Designing a minibinder for a Nocardia WXG100 protein

The target is a WXG100 family type VII secretion target from Nocardia, or possibly one domain of it: MGKDLDFKGEHAERVAGEVDALSERIQAVLTKISGAETALWGCWGTDKTGQAFANGDNKNGYIASSEGQREVIASYPEFLSGDKGYAPEFRAAAKLLNATEQGNKAEIERPGRARR

The starting binder has 88 residues: PEDEEPPEVILEEAEEAADILIKLIKILKKHSDKKTAKKIIKKIKKQLKYLAQLAKAAAFKRGDDDDDDAEEALEKDKKAYKKLNKLI

The two are predicted to dock like this:
């Protein structure tokens, strides 16, 4: 019987589903944060204190930092659920285990195949 | 408390993001090799750090003389970072 292979395939699919669900929650949270960041843009005002926060002393303040962080925010859902992300890797493993089990079943149960 | 201002939204969502990402780290450490989990955890930590900095700056720039909100944001950020470091 393909006992461990069937169990591992179901487990891998379950884990991939959990990762996808968390990836969706993270994306929703990051989208709300991105919207709030847009609404906050300029909250520092135009006085010297606000300008120093936003620009620093040579374009090294908050505005420059936020550009890089938006790219990081966008990378989480793709890294987890994108084409080459973590969840697809788990699903590929489940497919591989299922294909291996199909080959083993065909060899083991050639005659008298159970209907199940 | 008053209107749903952007700093308040950021504080609430940063806390929820930390909770979600901690759960994700636990799943990844349990079901993948440690090298892969470590790479994802490193990205997650950077994001939490940025969100905490953004929320702190936005809360401070509201111009309220009441600094309790800024101090509370700092305390929540410190807790989130400590919790993530324990998972390592």
């Amino acid at each position: 019987m393909g006992k461990d292979l069937d169990f591992k395939g179901e487990h891998a699919e379950r884990v991939a589903g959990e990762v996808d669900a968390l990836s969706e929650r993270i994306q929703a949270v990051l989208t709300k944060i991105s919207g709030a960041e847009t609404a906050l843009w300029g909250c520092w005002g135009t006085d010297k204190t606000g300008q120093a926060f936003a620009n620093g002393d040579n374009k090294n303040g908050y505005i420059a930092s936020s550009e890089g962080q938006r790219e990081v925010i966008a990378s989480y859902p793709e890294f987890l659920s994108g084409d080459k992300g973590y969840a697809p890797e788990f699903r590929a493993a489940a497919k591989l285990l299922n294909a291996t089990e199909q080959g083993n079943k065909a060899e083991i149960e050639r005659p008298g195949r159970a209907r199940r | 408390p008053e209107d749903e201002e952007p700093p308040e939204v950021i504080l609430e969502e940063a806390e929820e993001a930390a909770d979600i990402l901690i759960k994700l780290i636990k799943i990844l450490k349990k079901h993948s090799d440690k090298k892969t989990a470590k790479k994802i955890i490193k990205k997650i930590k950077k994001q939490l750090k940025y969100l905490a900095q953004l929320a702190k700056a936005a809360a401070f720039k509201r111009g309220d003389d009441d600094d309790d909100d800024a101090e509370e944001a700092l305390e929540k950020d410190k807790k989130a970072y400590k919790k993530l470091n324990k998972l390592i």

The site is a long, mostly helical surface. The binder's first helix runs from target L40 past I33, R25 and L22 to H11 and F90. Its second helix returns along target F79, Y76, Q69 and Y62 to F53. All structures and binding outcomes here are computational predictions, not experimental measurements.

Each design makes one or more swaps in the template, meaning the best binder so far, and is compared with it. Swaps always name binder residues.

Q: How does K23L/Y50H/A57K change affinity for the target?

A: It is predicted to lower it, so the starting binder remains the template. There, binder Y50 hydrogen-bonds to target E37 and rests on S66 and Q69, binder A57 touches target F53, and binder K23 lies near the like-charged target R25. The variant cannot be placed reliably, so its contacts are unknown. A smaller ring at 50 or a charge at 57 may outweigh any relief from repulsion.

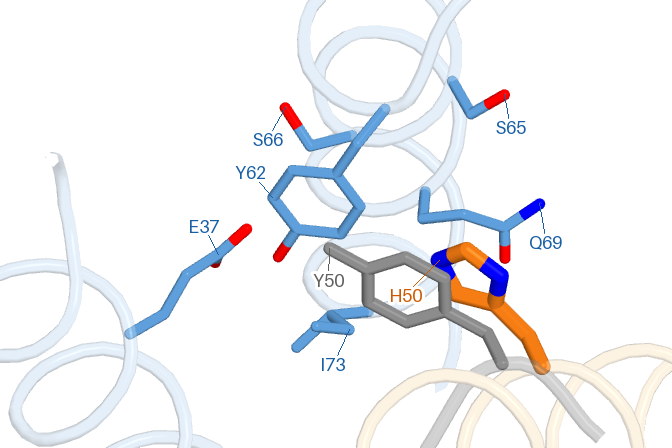
Y50H overlaid on the template's pose, with the old side chain gray, the new one orange, and target residues including E37, S66 and Q69 blue. Each close-up shows one of several predicted models, with close polar atoms joined by dashes; the text counts only contacts that most of the models share.

Q: Is the effect of E13A/A58M on affinity positive, negative, or null?

A: Negative, by prediction. Alanine cannot keep binder E13's salt bridge to target K32, and methionine adds bulk where binder A58 only grazes target L40. Either could hurt, but no trustworthy pose emerges to tell them apart.

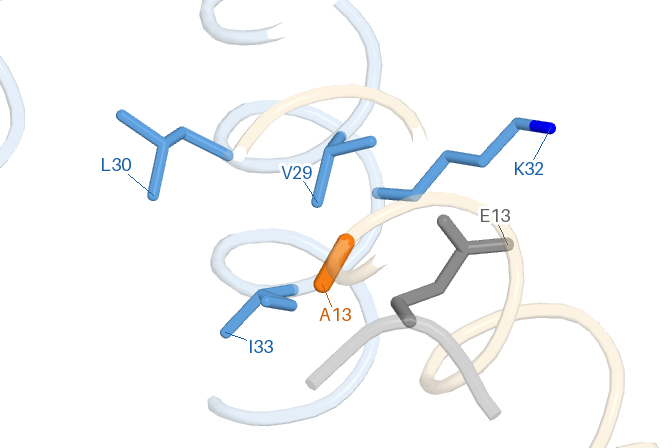
E13A overlaid on the template's pose beside target V29, K32 and I33.

Q: Which label fits I40M/F60I: beneficial, detrimental, or neutral?

A: Beneficial in the model, and both swaps enter the template. At one end of the second helix, binder residue 40 keeps target F79 and trades Y86 for Y76. At the other, binder I60 meets target C43, where phenylalanine had no lasting partner. Binder H31 loses its hydrogen bond to target H11. A better nonpolar fit may compensate, though neither swap is tested alone.

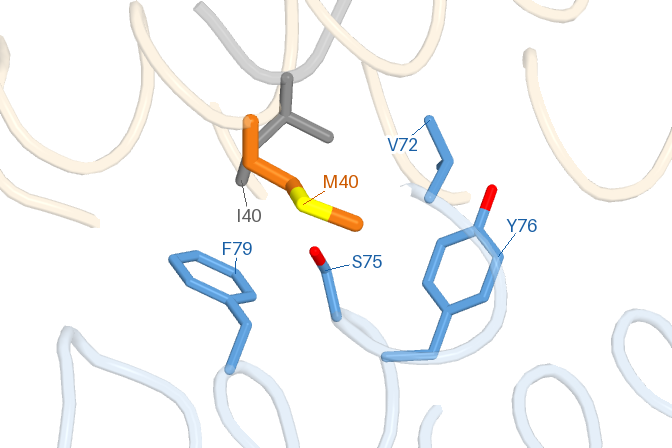
I40M near target Y76 and F79, with the old binder overlaid on the new pose.

Q: True or false: L28F/Y50R weakens binding to the target.

A: True, it is predicted to become much weaker, and no convincing bound arrangement is found. Binder L28 has no stable contact in this template, whereas Y50 sits among target I33, Y62, S65, S66 and Q69 and hydrogen-bonds to E37. Arginine may fill that space poorly, although the added bulk at 28 could also matter.

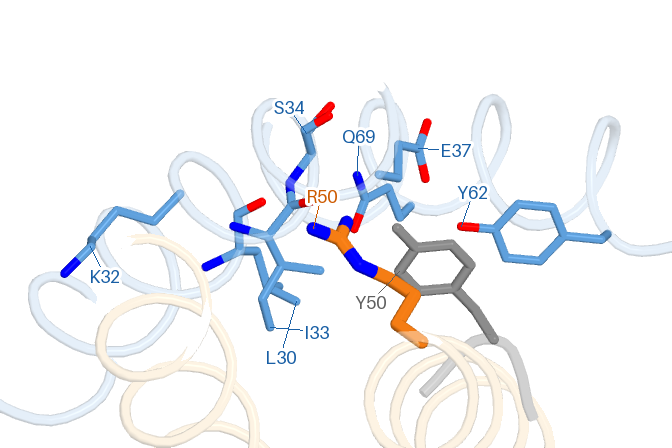
Y50R overlaid on the template's pose among target I33, E37, Y62 and Q69.

Q: How does D33E/M40A change affinity?

A: It is expected to leave it about the same, and the template stays. Binder loop residue 33 has no regular partner either way. Alanine at 40 gives up methionine's packing against target Y76 and F79, suggesting that those contacts are dispensable here.

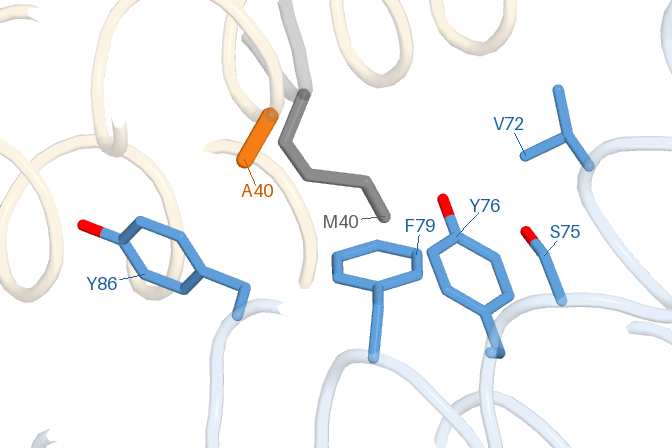
M40A beside target Y76, F79 and Y86.

Q: Is the effect of K61S positive, negative, or null?

A: The predicted effect is positive, and S61 is carried forward. Lysine at this second-helix position touches target L40, while serine also meets C43. Elsewhere, binder P6 and V9 settle against target A36, and binder S32 gains a hydrogen bond to target Y86. A short, uncharged side chain may let the binder sit closer.

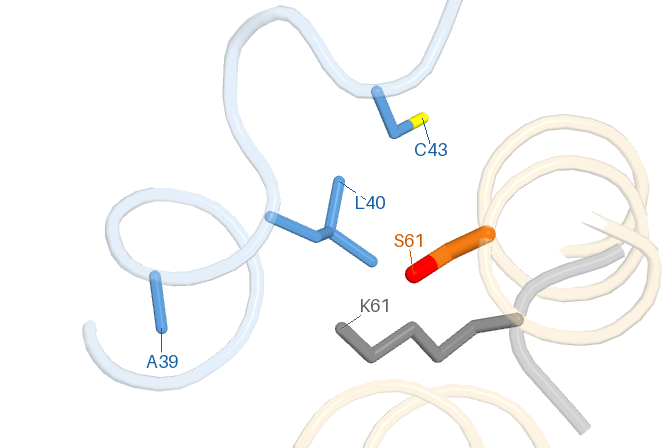
K61S beside target A39, L40 and C43.

Q: Is A14I beneficial, detrimental, or neutral?

A: Detrimental, as modeled, so alanine stays. Either residue merely brushes target I33, but with isoleucine, binder P6 and V9 lose contact with target A36. The branched side chain may shift the start of the first helix without adding useful packing.

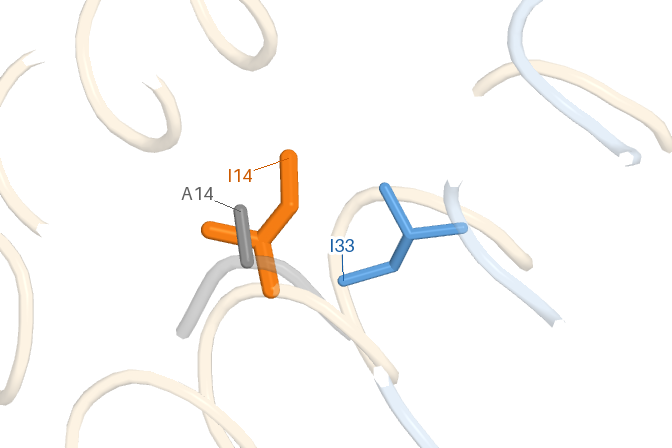
A14I next to target I33.

Q: True or false: L24F/K56Q makes a weaker binder.

A: True, with a large predicted loss. In the template, binder L24 fits against target L22 and L80, and binder K56 lies on target F53. The variant's placement is too uncertain to read contacts from. A rigid ring may crowd the target's leucines, but the swap at 56 cannot be excluded.

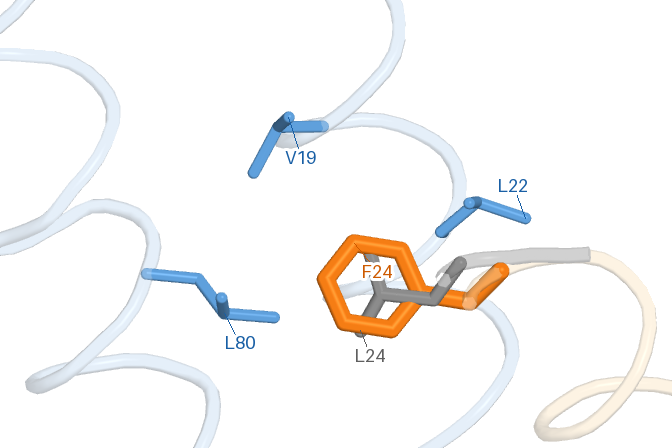
L24F overlaid on the template's pose near target V19, L22 and L80.

Q: How does A57L change affinity for the target?

A: It raises the predicted affinity, and L57 joins the template. Alanine on the second helix reaches only target F53 and Y62. Leucine keeps these and extends to L40, C43 and W44, apparently filling a hydrophobic pocket. Binder I60 also gains target W44, and binder D19 forms a salt bridge with target R25.

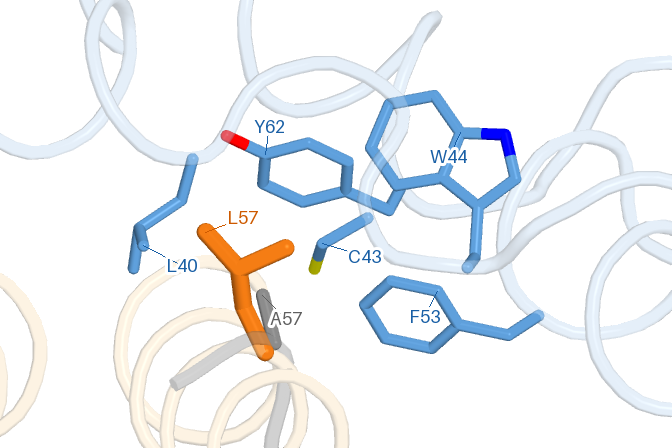
A57L among target L40, C43, W44, F53 and Y62.

Q: Is the effect of H31Y positive, negative, or null?

A: Essentially null in the prediction, so the template keeps histidine. Both rings lie against target V15 and F90 from the end of the binder's first helix. Tyrosine adds a hydrogen bond to target H11, which may do little more than replace bonds to water.

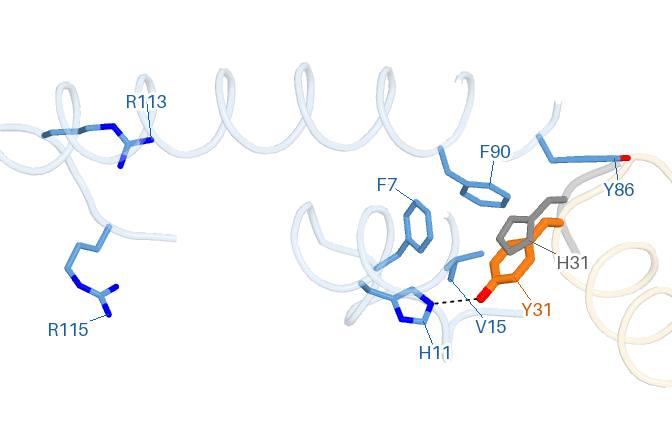
H31Y near target H11, V15, Y86 and F90.

Q: Which label fits L24I/H31Y/Y50W: beneficial, detrimental, or neutral?

A: Beneficial, by prediction, and all three swaps are kept. Binder W50 gives up tyrosine's hydrogen bond to target E37 but adds I33 to its packing against S65, S66, Q69 and I73. Binder residue 24 moves from target Y76 to L80, and binder Y31 again bonds to target H11. Since H31Y alone is neutral, the broader ring at 50 or the new shape at 24 is the likelier cause.

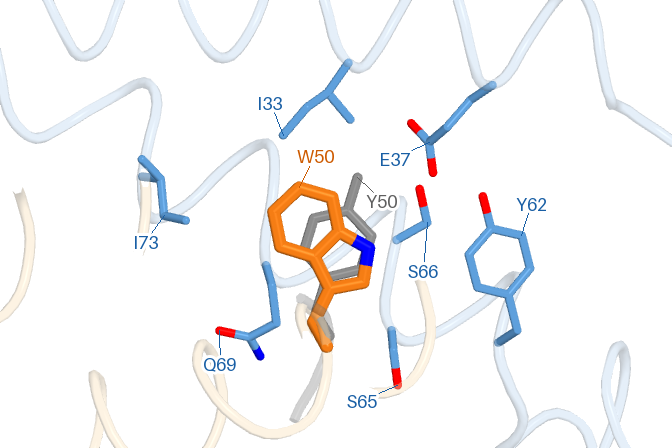
Y50W among target I33, E37, S66, Q69 and I73.

Q: True or false: E13Y/L28I weakens binding.

A: True, weaker binding is expected. Binder Y13 spreads over target V29, K32 and I33 but cannot make glutamate's salt bridge to K32, and the bridge from binder D19 to target R25 also goes. Binder residue 28 touches target Y86 either way. The added packing seems not to repay the lost charge pairs, though L28I may contribute.

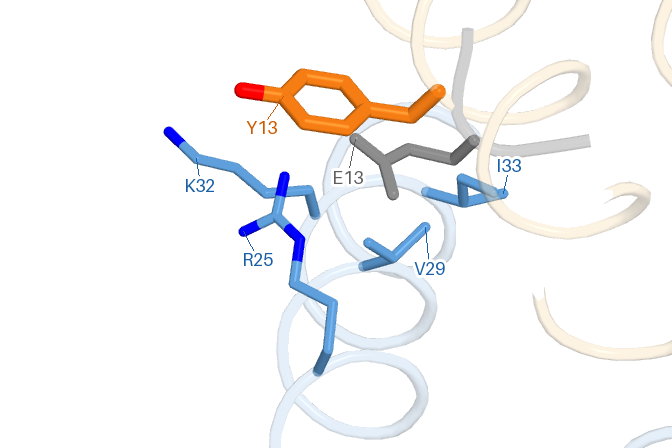
E13Y beside target R25, V29, K32 and I33.

Q: What does L57Q do to affinity?

A: It lowers the modeled affinity sharply. Glutamine retains target F53 but loses leucine's contacts with L40, C43, W44 and Y62. Although similar in size, it ends in a polar amide that this hydrophobic pocket is unlikely to satisfy.

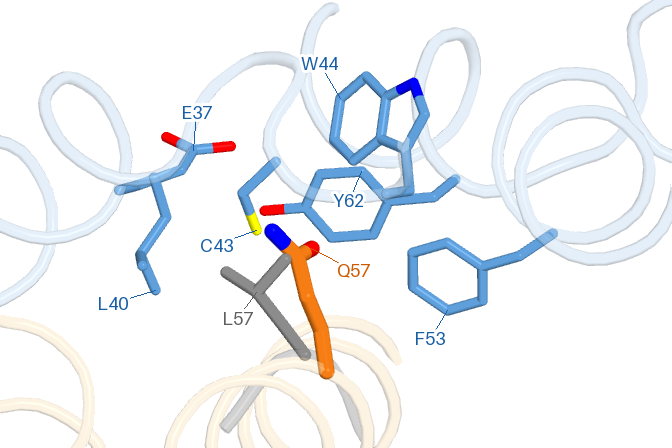
L57Q with target L40, C43, W44, F53 and Y62.

Q: Is the effect of L57A positive, negative, or null?

A: Negative in the model, though less so than L57Q, and leucine stays. Alanine likewise touches only target F53, and binder I60 loses target W44. The comparison suggests that underfilling the pocket is costly, and offering it a polar group costlier still.

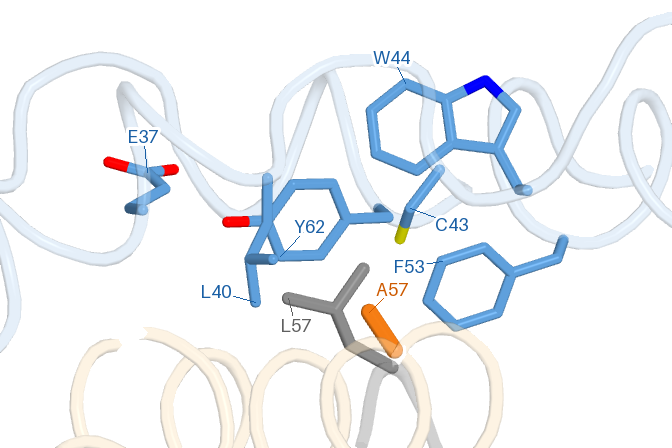
L57A with target L40, C43, W44, F53 and Y62.

Q: Is E16M/K46E/K56V beneficial, detrimental, or neutral?

A: Neutral, as computed, and the swaps are not kept. Binder M16 still touches target V29 but loses the salt bridge to R25, perhaps tolerably because binder D19 also pairs with that arginine. Binder residue 46 only skims target Q69 with either charge, and binder V56 preserves the contact with target F53.

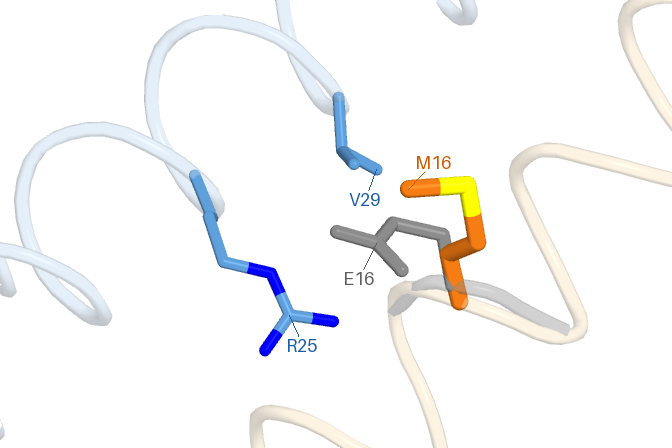
E16M beside target R25 and V29.

Q: True or false: S32V/K43T makes a weaker binder.

A: False, it is predicted to bind more strongly and becomes the template. In the binder's loop, V32 rests against target Y86, which serine hardly reaches. Binder residue 43 remains marginal near target Q69 and Y76. Binder L28 gains target F90, binder M40 shifts from target Y76 to Y86, and binder I27 loses target V19. Better nonpolar cover of this aromatic patch is plausible, but the swaps are not separated.

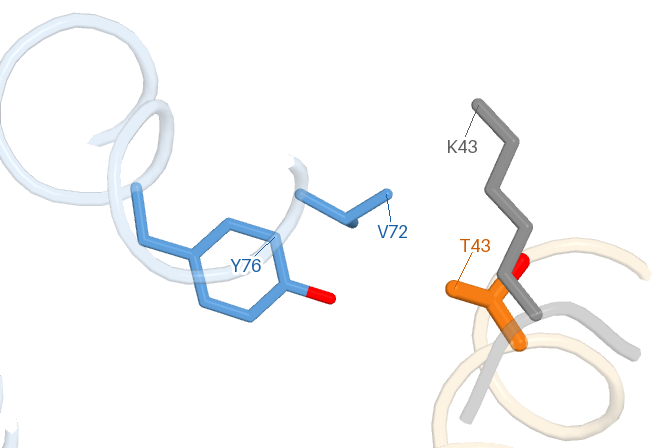
K43T beside target V72 and Y76.

Q: How does D3K/Q47T change affinity?

A: It is expected to lower it. Binder residue 3, in a loop, has no steady partner in either form. Binder T47 keeps glutamine's hydrogen bonds to target Q69 and Y76 but no longer packs against Q69 or I73. Binder W50 also loses target R70, and binder D19 its bridge to target R25. Glutamine's reach may matter, though the charge reversal at 3 could too.

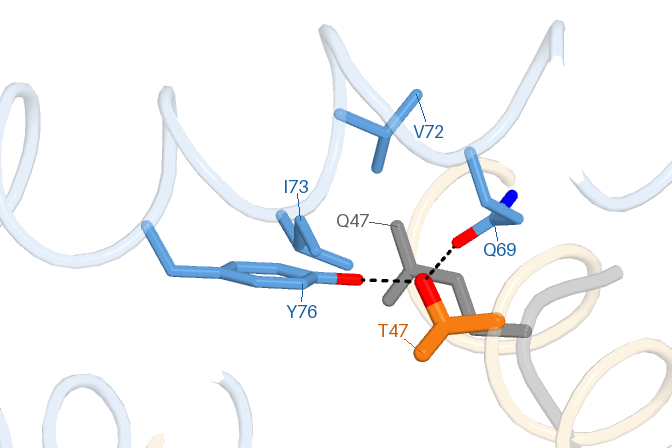
Q47T among target Q69, V72, I73 and Y76.

Q: Is the effect of K29E/T43L/S61A positive, negative, or null?

A: Strongly negative, by prediction. Binder residue 29 stays off the interface, L43 remains at its edge, and A61 touches target L40 and C43 as serine does. Binder L28 loses target F90, but other packing appears. These contacts do not explain so large a loss.

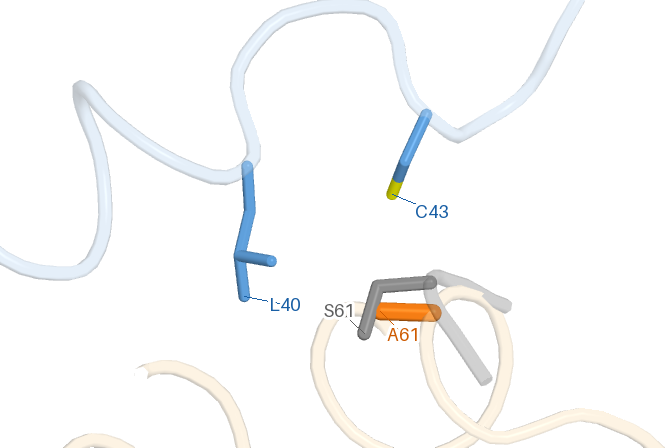
S61A beside target L40 and C43.

Q: Which label fits T43L/Q53W: beneficial, detrimental, or neutral?

A: Highly detrimental in the model, so the template stands. Binder L43 now lies against target Q69 and I73. Binder W53 abandons glutamine's hydrogen bond to target S65 and its packing with Y62, and rests on target F53, which binder K56 stops touching. Tryptophan may displace its neighbor, but T43L appears in both this design and the previous one and is also suspect.

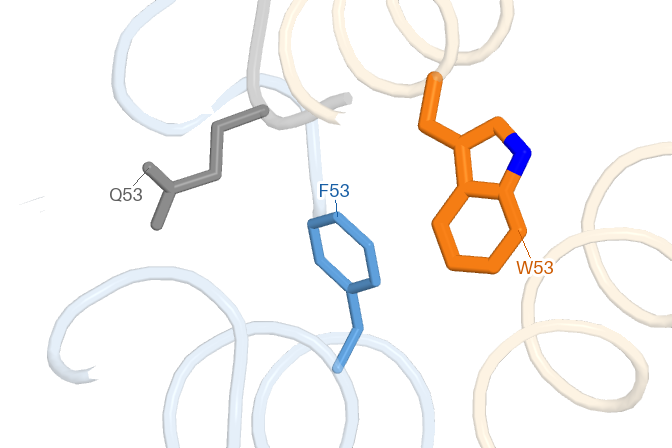
Q53W near target F53, with the old binder overlaid on the new pose.

The best design is the template formed by S32V/K43T, which differs from the start by L24I/H31Y/S32V/I40M/K43T/Y50W/A57L/F60I/K61S. It is predicted to bind far better than the starting binder, with a confidently modeled interface.

Its sequence is: PEDEEPPEVILEEAEEAADILIKIIKILKKYVDKKTAKKMIKTIKKQLKWLAQLAKLAAISRGDDDDDDAEEALEKDKKAYKKLNKLI

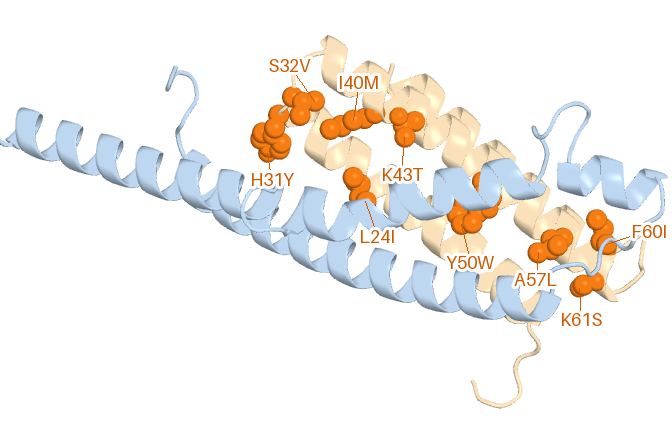
The whole final complex, with the target pale blue, the binder pale orange, and side chains that differ from the start as orange spheres.

The predictions favor a binder with nonpolar anchors along both helices. The clearest is leucine at binder position 57, filling the pocket of target L40, C43, W44, F53 and Y62, with a small serine nearby at 61. Support for the others comes from combined swaps: binder I60 beside that pocket, W50 between target I33 and I73, I24 against target L22 and L80, and V32 on target Y86.

Among polar residues, the predictions favor keeping binder E13 paired with target K32, an acidic side chain near target R25, and glutamines at binder 47 and 53, which both pack and hydrogen-bond. These preferences also rest on combined swaps. Binder positions 31 and 40 appear more forgiving.

The predictions argue against a polar or undersized residue at binder 57 and isoleucine at 14. With less certainty about the individual cause, they also disfavor histidine or arginine at 50, phenylalanine at 24, leucine at 43 and tryptophan at 53. Added bulk is expected to help mainly where the target offers a hydrophobic space to receive it.